Side-chain replacements in a minibinder against UPF0102 protein RSal33209_1090

The target is UPF0102 protein RSal33209_1090.

Target sequence: MRTKIELGKLGENLAADFLERRGFRIVDTNWRCPSGEIDLVAFDGEFLVIAEVKARRSLRYGHPFEAITDAKLRRLRTLAVLWARHHGFFSSPIRIDAVAVLIPQGEEPRLEHLRGLG

Starting minibinder sequence: GLSVDEMVALFEAELAKEFQGVTTEEEAEAKEEQVLDAGFAELGVTSPVVRAQVADQIEDYVNAFIKELLARQ

Computed backbone of the complex, before any changes:
């Protein structure tokens, strides 16, 4: 059985592959700064996309997208601006996405992608 | 009623007690499930949204504990 930490890392790798197959260009992973951290940074055309990845073994405590609060969205938007400034992308429109990765024991992973959380 | 932040604080306090003597990731994850299930039942929390928000923040707490546990290798 995978540990929580291993599940999170697998989920991030699967989410990155999923987005790349959908035409996204992954440009950063696990970016950290004093204000927080970003799971994935990608371009979807001209959009700079920050993707939050939620990996779970099951839906025991609800759907992973329900965990993303308004406070979390505000923090992610702030982090996206900081990332963009740090890397020189001052004019790219910013979008926040989420990827839920359900990895049941003994089953194939299932991914859901929510574009534009707000 | 209790806010998500208040519930998280209560569950973290209970986990701090339950984590005494825990030495493996499997034990920590089992304690996490036990505390969440018992706490949601005791507080009467049925909303999937509230349960998801609390569980997500508790996961952060448990992951921090597991990381420290592994670092004591």
């Amino acid at each position: 059985m995978r540990t929580k930490i291993e599940l999170g890392k697998l989920g991030e790798n699967l989410a990155a592959d999923f987005l790349e197959r959908r035409g996204f260009r992954i440009v950063d992973t696990n970016w950290r700064c004093p204000s927080g951290e970003i799971d994935l940074v990608a371009f979807d055309g001209e959009f700079l996309v920050i993707a939050e990845v939620k990996a779970r073994r099951s839906l025991r405590y609800g759907h992973p997208f329900e965990a993303i609060t308004d406070a979390k969205l505000r923090r992610l938007r702030t982090l996206a601006v900081l990332w963009a400034r740090h890397h020189g992308f001052f004019s790219s429109p910013i979008r926040i996405d989420a990827v839920a990765v359900l990895i049941p024991q003994g089953e194939e992973p299932r991914l859901e992608h929510l574009r534009g959380l707000g | 009623g209790l806010s998500v932040d208040e519930m998280v604080a209560l569950f973290e306090a209970e986990l701090a007690k339950e984590f005494q003597g825990v030495t493996t990731e499997e034990e920590a994850e089992a304690k996490e499930e036990q505390v969440l299930d018992a706490g949601f039942a005791e507080l009467g929390v049925t909303s999937p949204v509230v349960r998801a928000q609390v569980a997500d923040q508790i996961e952060d707490y448990v992951n921090a504990f597991i990381k420290e546990l592994l670092a004591r290798q």

All structures and binding outcomes here are computer predictions, not measurements.

In round 1, engagement of the target by the Asp37Lys variant is predicted to fall sharply. Asp37, on binder helix 2, forms a salt bridge with target Arg60 and a hydrogen bond to target Tyr61. With lysine, no reliable complex is obtained, plausibly because a positive charge now faces the arginine. The starting sequence remains the working design.

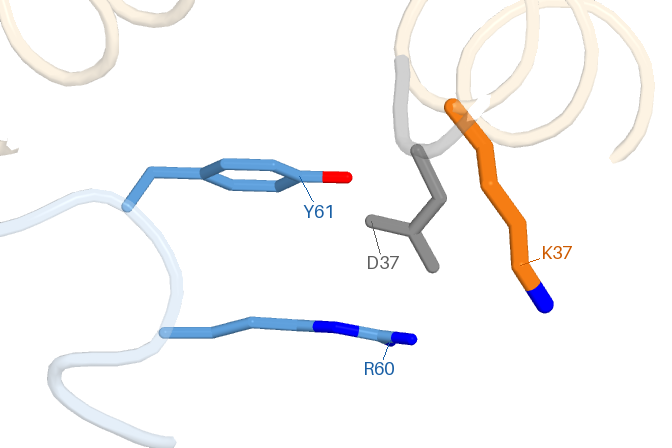
Asp37Lys near target Arg60 and Tyr61, with the old side chain in gray, the new one in orange and target residues in blue. The close-ups each come from a single predicted structure, whose polar contacts are dashed; the description keeps to bonds found in a majority of the models.

In round 2, the Asp37Tyr variant is predicted to bind far worse, and it is set aside. Its placement on the target is also uncertain. Because tyrosine is neutral, charge repulsion cannot explain both results, and the site probably needs a short acidic side chain that engages target Arg60 and Tyr61 together.

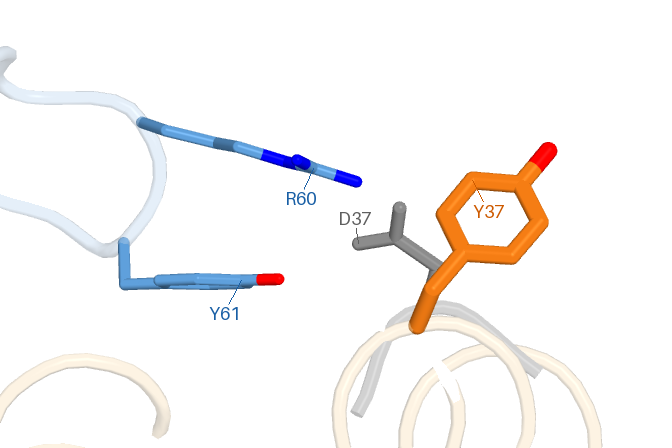
Asp37Tyr beside target Arg60 and Tyr61.

In round 3, the binder bearing Ala52Lys falls far below the working design in predicted binding. Ala52, on binder helix 3, makes a backbone-to-backbone hydrogen bond with target Tyr61 and rests against target Glu66. The lysine variant has no dependable binding geometry, which suggests that such a close backbone approach leaves no room for a long side chain. Alanine stays.

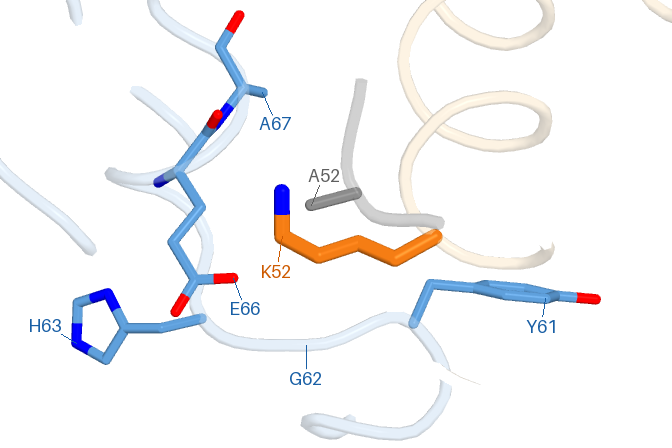
Ala52Lys among target Tyr61, Gly62, His63, Glu66 and Ala67.

Round 4 introduces Ala55His, and the computed outcome for binding is an improvement. Alanine at this helix 3 position touches only target Tyr61, whereas histidine reaches target Arg56 as well. Elsewhere, binder Ile66 gains contact with target Lys4, and binder Glu59 loses its salt bridge to target Arg56. The broader packing appears to outweigh that loss, and His55 enters the working design.

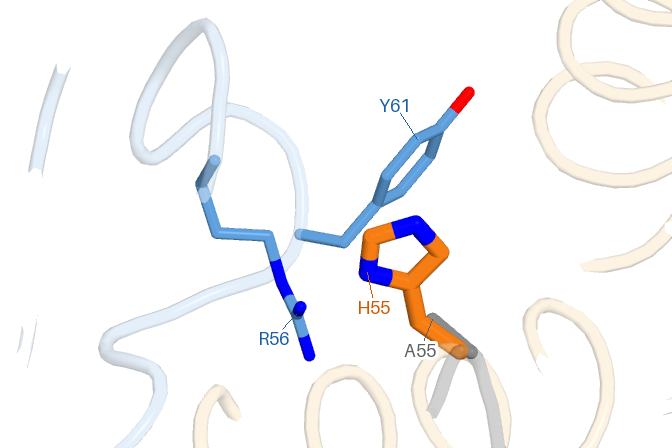
Ala55His with target Arg56 and Tyr61.

In round 5, the His55Val variant is expected to bind less avidly than the working design. Valine keeps the contact with target Tyr61 but, like alanine, falls short of target Arg56. This supports the inference that spanning both residues is what helps, and histidine is retained.

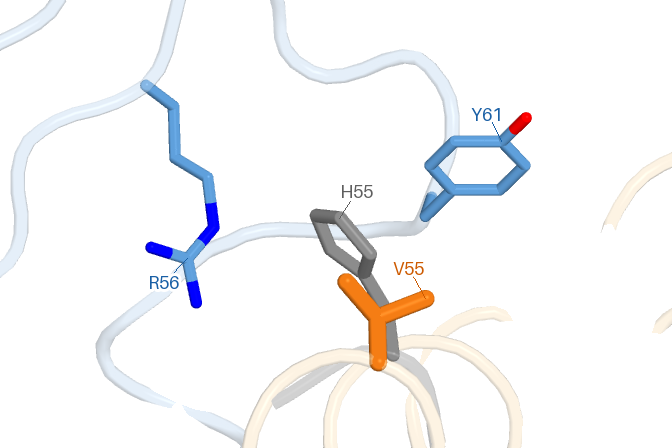
His55Val with target Arg56 and Tyr61.

In round 6, predicted engagement of the target wanes with Phe40Glu. Phe40, on binder helix 2, lies against target Tyr61, which glutamate only grazes. A salt bridge appears between binder Glu33 and target Arg60, but it does not seem to compensate for the lost aromatic packing. The replacement is dropped.

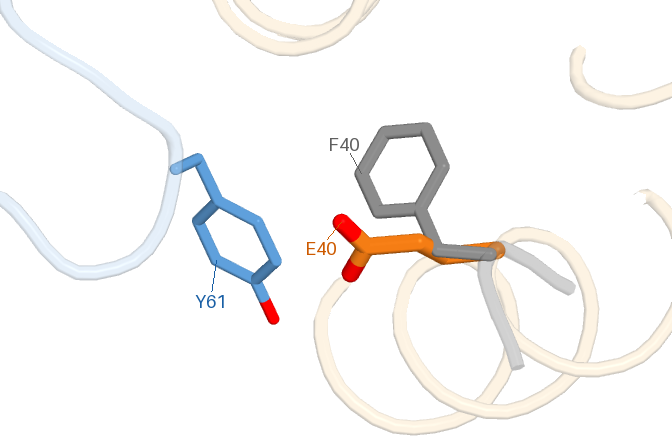
Phe40Glu next to target Tyr61.

In round 7, the Pro48Ser variant is predicted to bind better, and it becomes the working design. Proline, on binder helix 3, only brushes target Tyr61 and Gly62. Serine forms a hydrogen bond to target Glu66, the likely source of the gain, since proline has no donor to offer a carboxylate. The improvement comes even though binder Lys67 now lies near the similarly charged target Arg32.

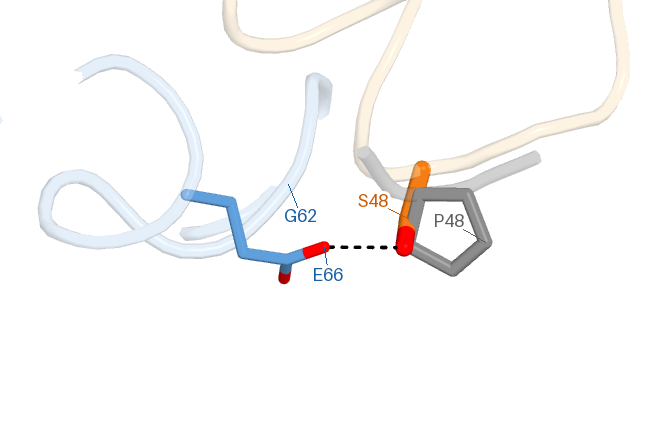
Pro48Ser near target Gly62 and Glu66.

In round 8, the binder bearing Phe40Val underperforms the working design by a wide predicted margin and is discarded. Where phenylalanine meets target Tyr61, valine makes no lasting contact with the target. Hydrophobicity alone therefore seems insufficient if the side chain is too short to reach the ring.

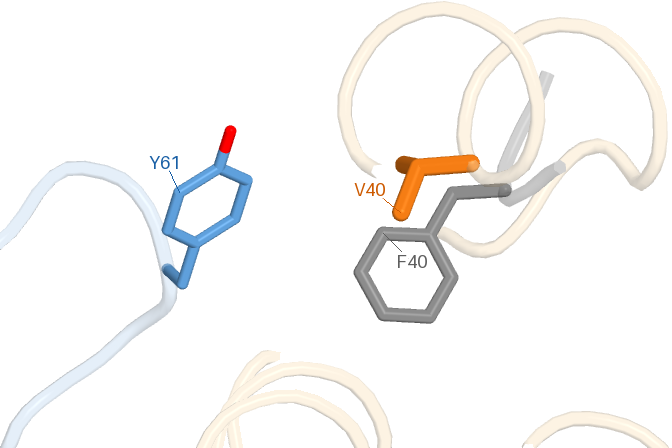
Phe40Val next to target Tyr61.

Round 9 makes the replacement Met7Leu, and predicted binding is essentially unchanged. Neither side chain at this helix 1 position is in sustained contact with the target. Binder Arg51 loses a contact with target Tyr61 at no evident cost. The working design keeps Met7.

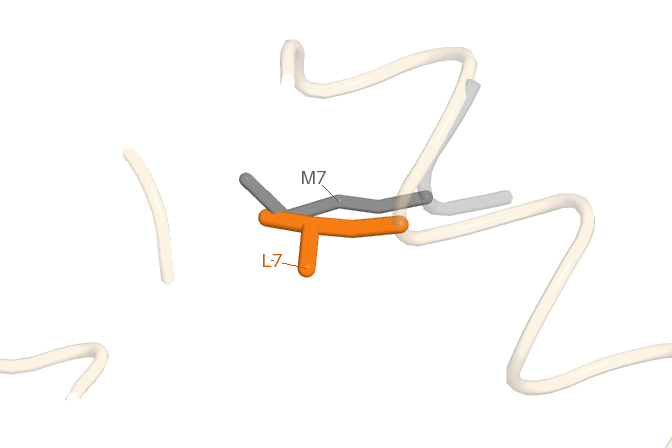
Met7Leu, with no target residue near enough to be drawn.

In round 10, the Ser48Ala variant is expected to bind less avidly, so serine stays. Removing the hydroxyl abolishes the hydrogen bond to target Glu66 and leaves only a marginal contact with target Tyr61. Binder Val49 also loses a backbone hydrogen bond to target Glu66, and binder Ala52 separates from target Ala67. The benefit of serine thus appears to come from its hydroxyl, beyond any effect of removing proline.

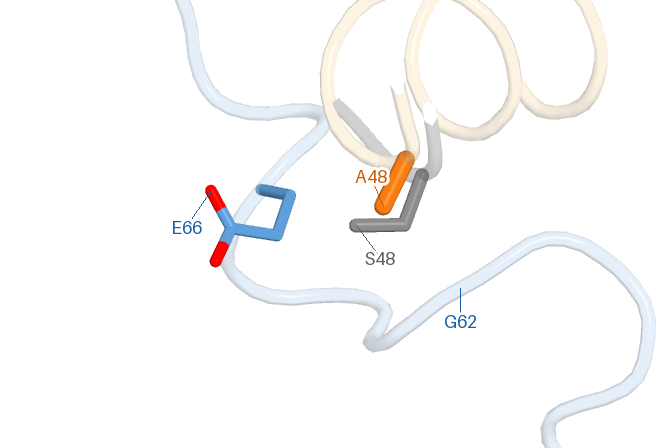
Ser48Ala near target Gly62 and Glu66.

In round 11, modelled engagement by the Ile66Leu variant persists at about the same level. Both isomers, on binder helix 3, sit against target Lys4 and Ile5, so this patch seems indifferent to where the side chain branches. Ile66 is kept.

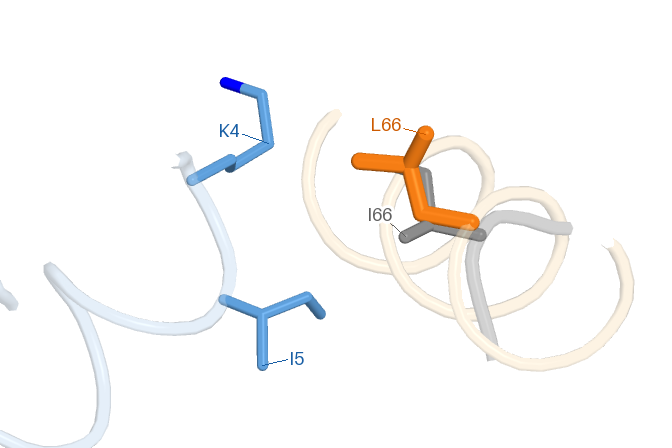
Ile66Leu beside target Lys4 and Ile5.

In round 12, the Val62Ala variant is predicted to bind about as well as the working design. Shortening this helix 3 residue removes its contact with target Lys4, while binder Asp56 and Asn63 gain packing against target Lys54 and Ile5, respectively. Either the valine contributes little or the new contacts offset its loss. The replacement is not carried forward.

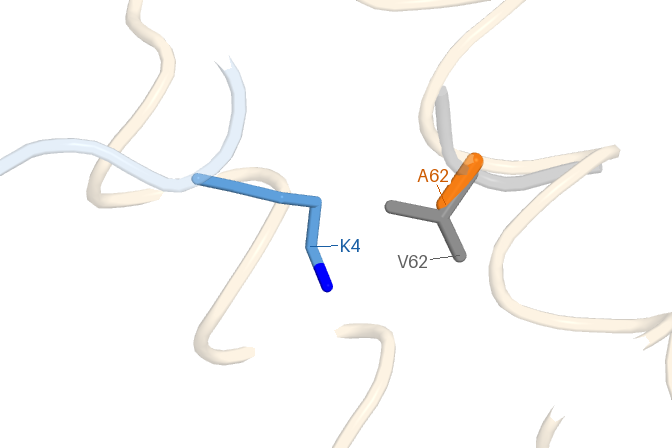
Val62Ala beside target Lys4.

In round 13, the binder bearing Ala52Met is computed to perform far worse than the working design and is rejected. Alanine here fits against target Gly62, Glu66 and Ala67 while its backbone bonds to that of target Tyr61. Methionine, like lysine, leaves the complex poorly defined. As methionine is uncharged, bulk is the probable shared cause.

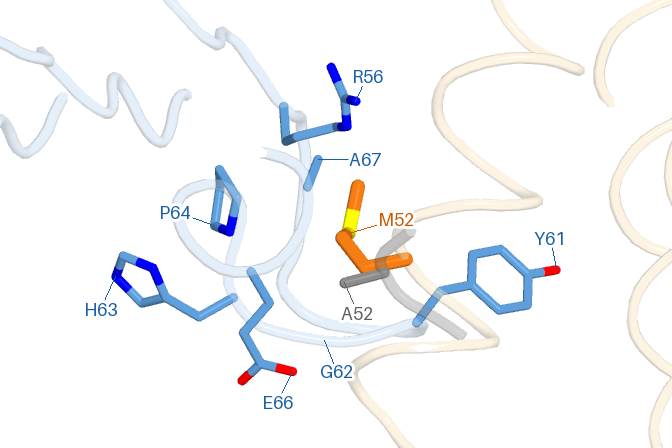
Ala52Met among target Arg56, Tyr61, Gly62, His63, Pro64, Glu66 and Ala67.

Round 14 introduces Phe40Met, and the predicted outcome is a decline in binding. Methionine still meets target Tyr61, so a simple loss of contact does not explain the result. Together with the glutamate and valine variants, it suggests that a rigid aromatic ring suits the tyrosine best. Phe40 remains.

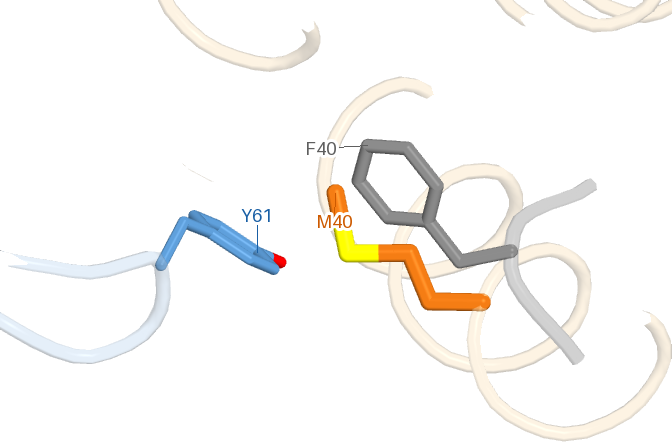
Phe40Met next to target Tyr61.

In round 15, the Glu59Asp variant is expected to bind more avidly, and it is adopted. In the working design, this helix 3 glutamate forms a salt bridge only with target Lys4. Aspartate pairs with both Lys4 and Arg56 of the target, and binder Asp56 adds packing against target Lys54. The charge is the same, so the shorter side chain probably positions it better between the basic residues.

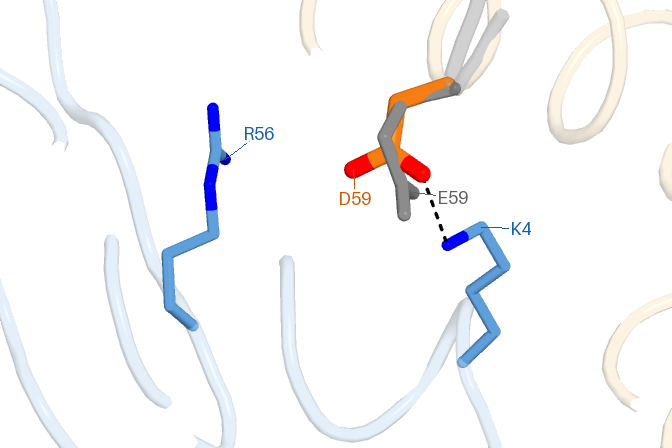
Glu59Asp with target Lys4 and Arg56.

In round 16, predicted engagement holds roughly steady with Arg51Gly. Arginine, on binder helix 3, leans on target Tyr61, which glycine hardly reaches. Binder Asp37 and Ala52 gain packing with target Tyr61 and Gly62, respectively. Binder Asp56 loses its packing against target Lys54, and binder Lys67 moves clear of target Arg32. These shifts may cancel out, and Arg51 is left in place.

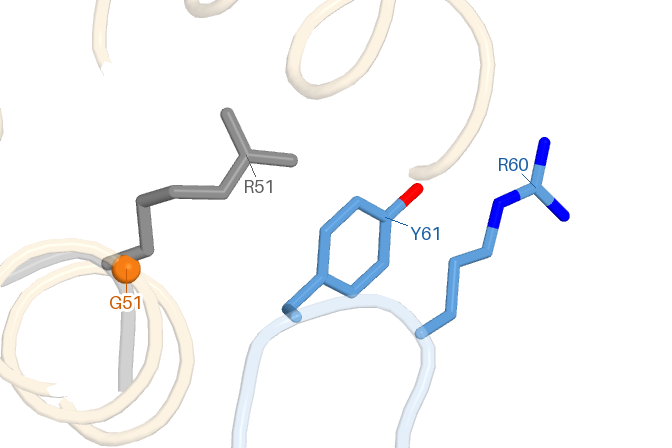
Arg51Gly near target Arg60 and Tyr61.

In round 17, the Glu25Tyr variant is predicted to bind worse. Glu25, on binder helix 2, both touches and hydrogen-bonds to target Thr3, and tyrosine preserves only the packing. Binder Glu29 gains a hydrogen bond to the backbone of target Lys4, but binder Val62, Asn63 and Ile66 all lose their packing against that lysine. The bulky ring may displace the target's N-terminal segment. Glutamate is retained.

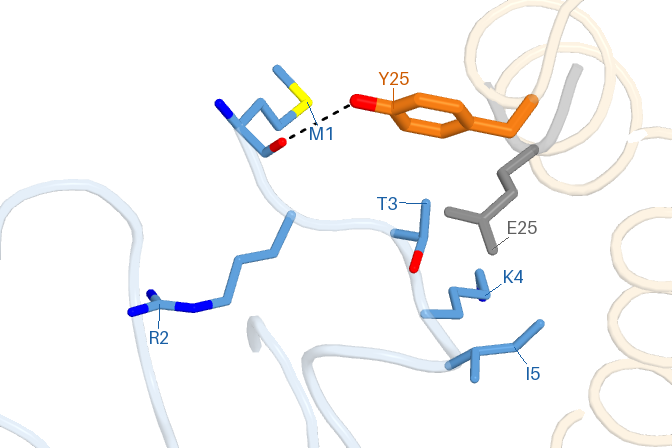
Glu25Tyr alongside target Met1, Arg2, Thr3, Lys4 and Ile5.

In round 18, the binder bearing Leu36Phe trails far behind the working design in predicted binding, and leucine stays. Both side chains, on helix 2, contact target Tyr61, and the only loss is the packing of binder Asp56 against target Lys54. The contacts do not account for so large a drop, although crowding around the tyrosine is possible.

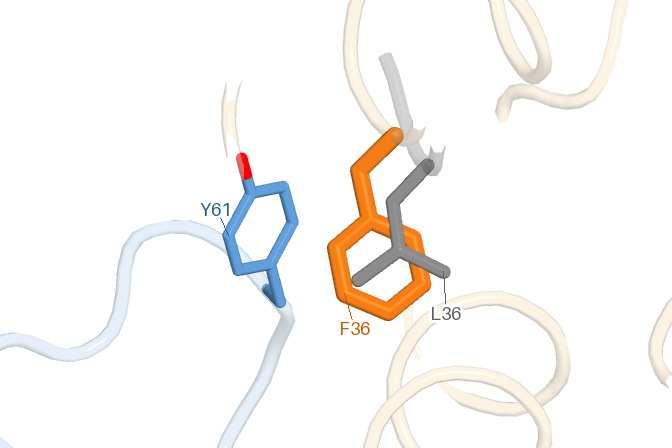
Leu36Phe next to target Tyr61.

Round 19 makes the replacement Glu32Met, and computed binding improves. This helix 2 position trades a salt bridge with target Lys4 for packing against the same residue. Binder Asn63 switches from packing against that lysine to hydrogen-bonding with it, and binder Glu25 now touches target Ile5 and hydrogen-bonds to its backbone. Methionine may cover the lysine's aliphatic stem while binder Asp59 satisfies its charge. Met32 is carried forward.

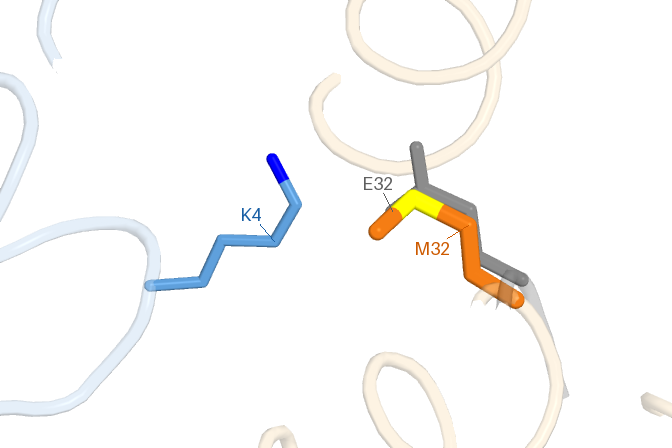
Glu32Met beside target Lys4.

The best design of the series carries Glu32Met/Pro48Ser/Ala55His/Glu59Asp. It is predicted to bind far better than the starting design, and its interface is modelled with confidence.

Final sequence: GLSVDEMVALFEAELAKEFQGVTTEEEAEAKMEQVLDAGFAELGVTSSVVRAQVHDQIDDYVNAFIKELLARQ

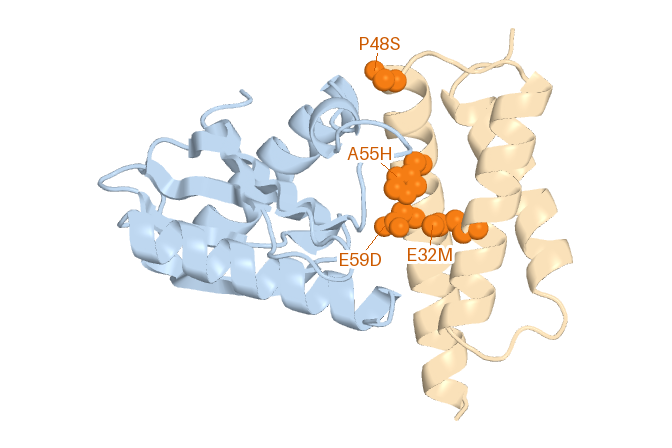
The whole final complex, with the target in pale blue, the binder in pale orange and the side chains that differ from the start as orange spheres.

The predictions favor a binder that fits closely around target Tyr61. On the binder, this calls for leucine at 36, an aromatic phenylalanine at 40, an aspartate at 37 that also pairs with target Arg60, and a histidine at 55 that extends to target Arg56. A small alanine at 52 appears to permit the backbone hydrogen bond, and serine at 48 supplies a hydroxyl to target Glu66.

The target's basic residues are mostly met by acids. Binder Asp56 pairs with target Lys54 and Arg56, and binder Glu29 with target Arg57, although neither position is varied here. Aspartate is favored at binder position 59, where it keeps the salt bridge to target Lys4 in the final complex but no longer shows the one to Arg56. Near the target's N-terminus, the predictions prefer a nonpolar methionine at binder position 32 and a hydrogen-bonding glutamate at 25.

Binder positions 7, 51, 62 and 66 tolerate the replacements tried. The predictions argue against removing the acid at 37, placing long side chains at 52 or aromatic rings at 25 and 36, and giving up the ring at 40, the hydroxyl at 48 or the reach of histidine at 55.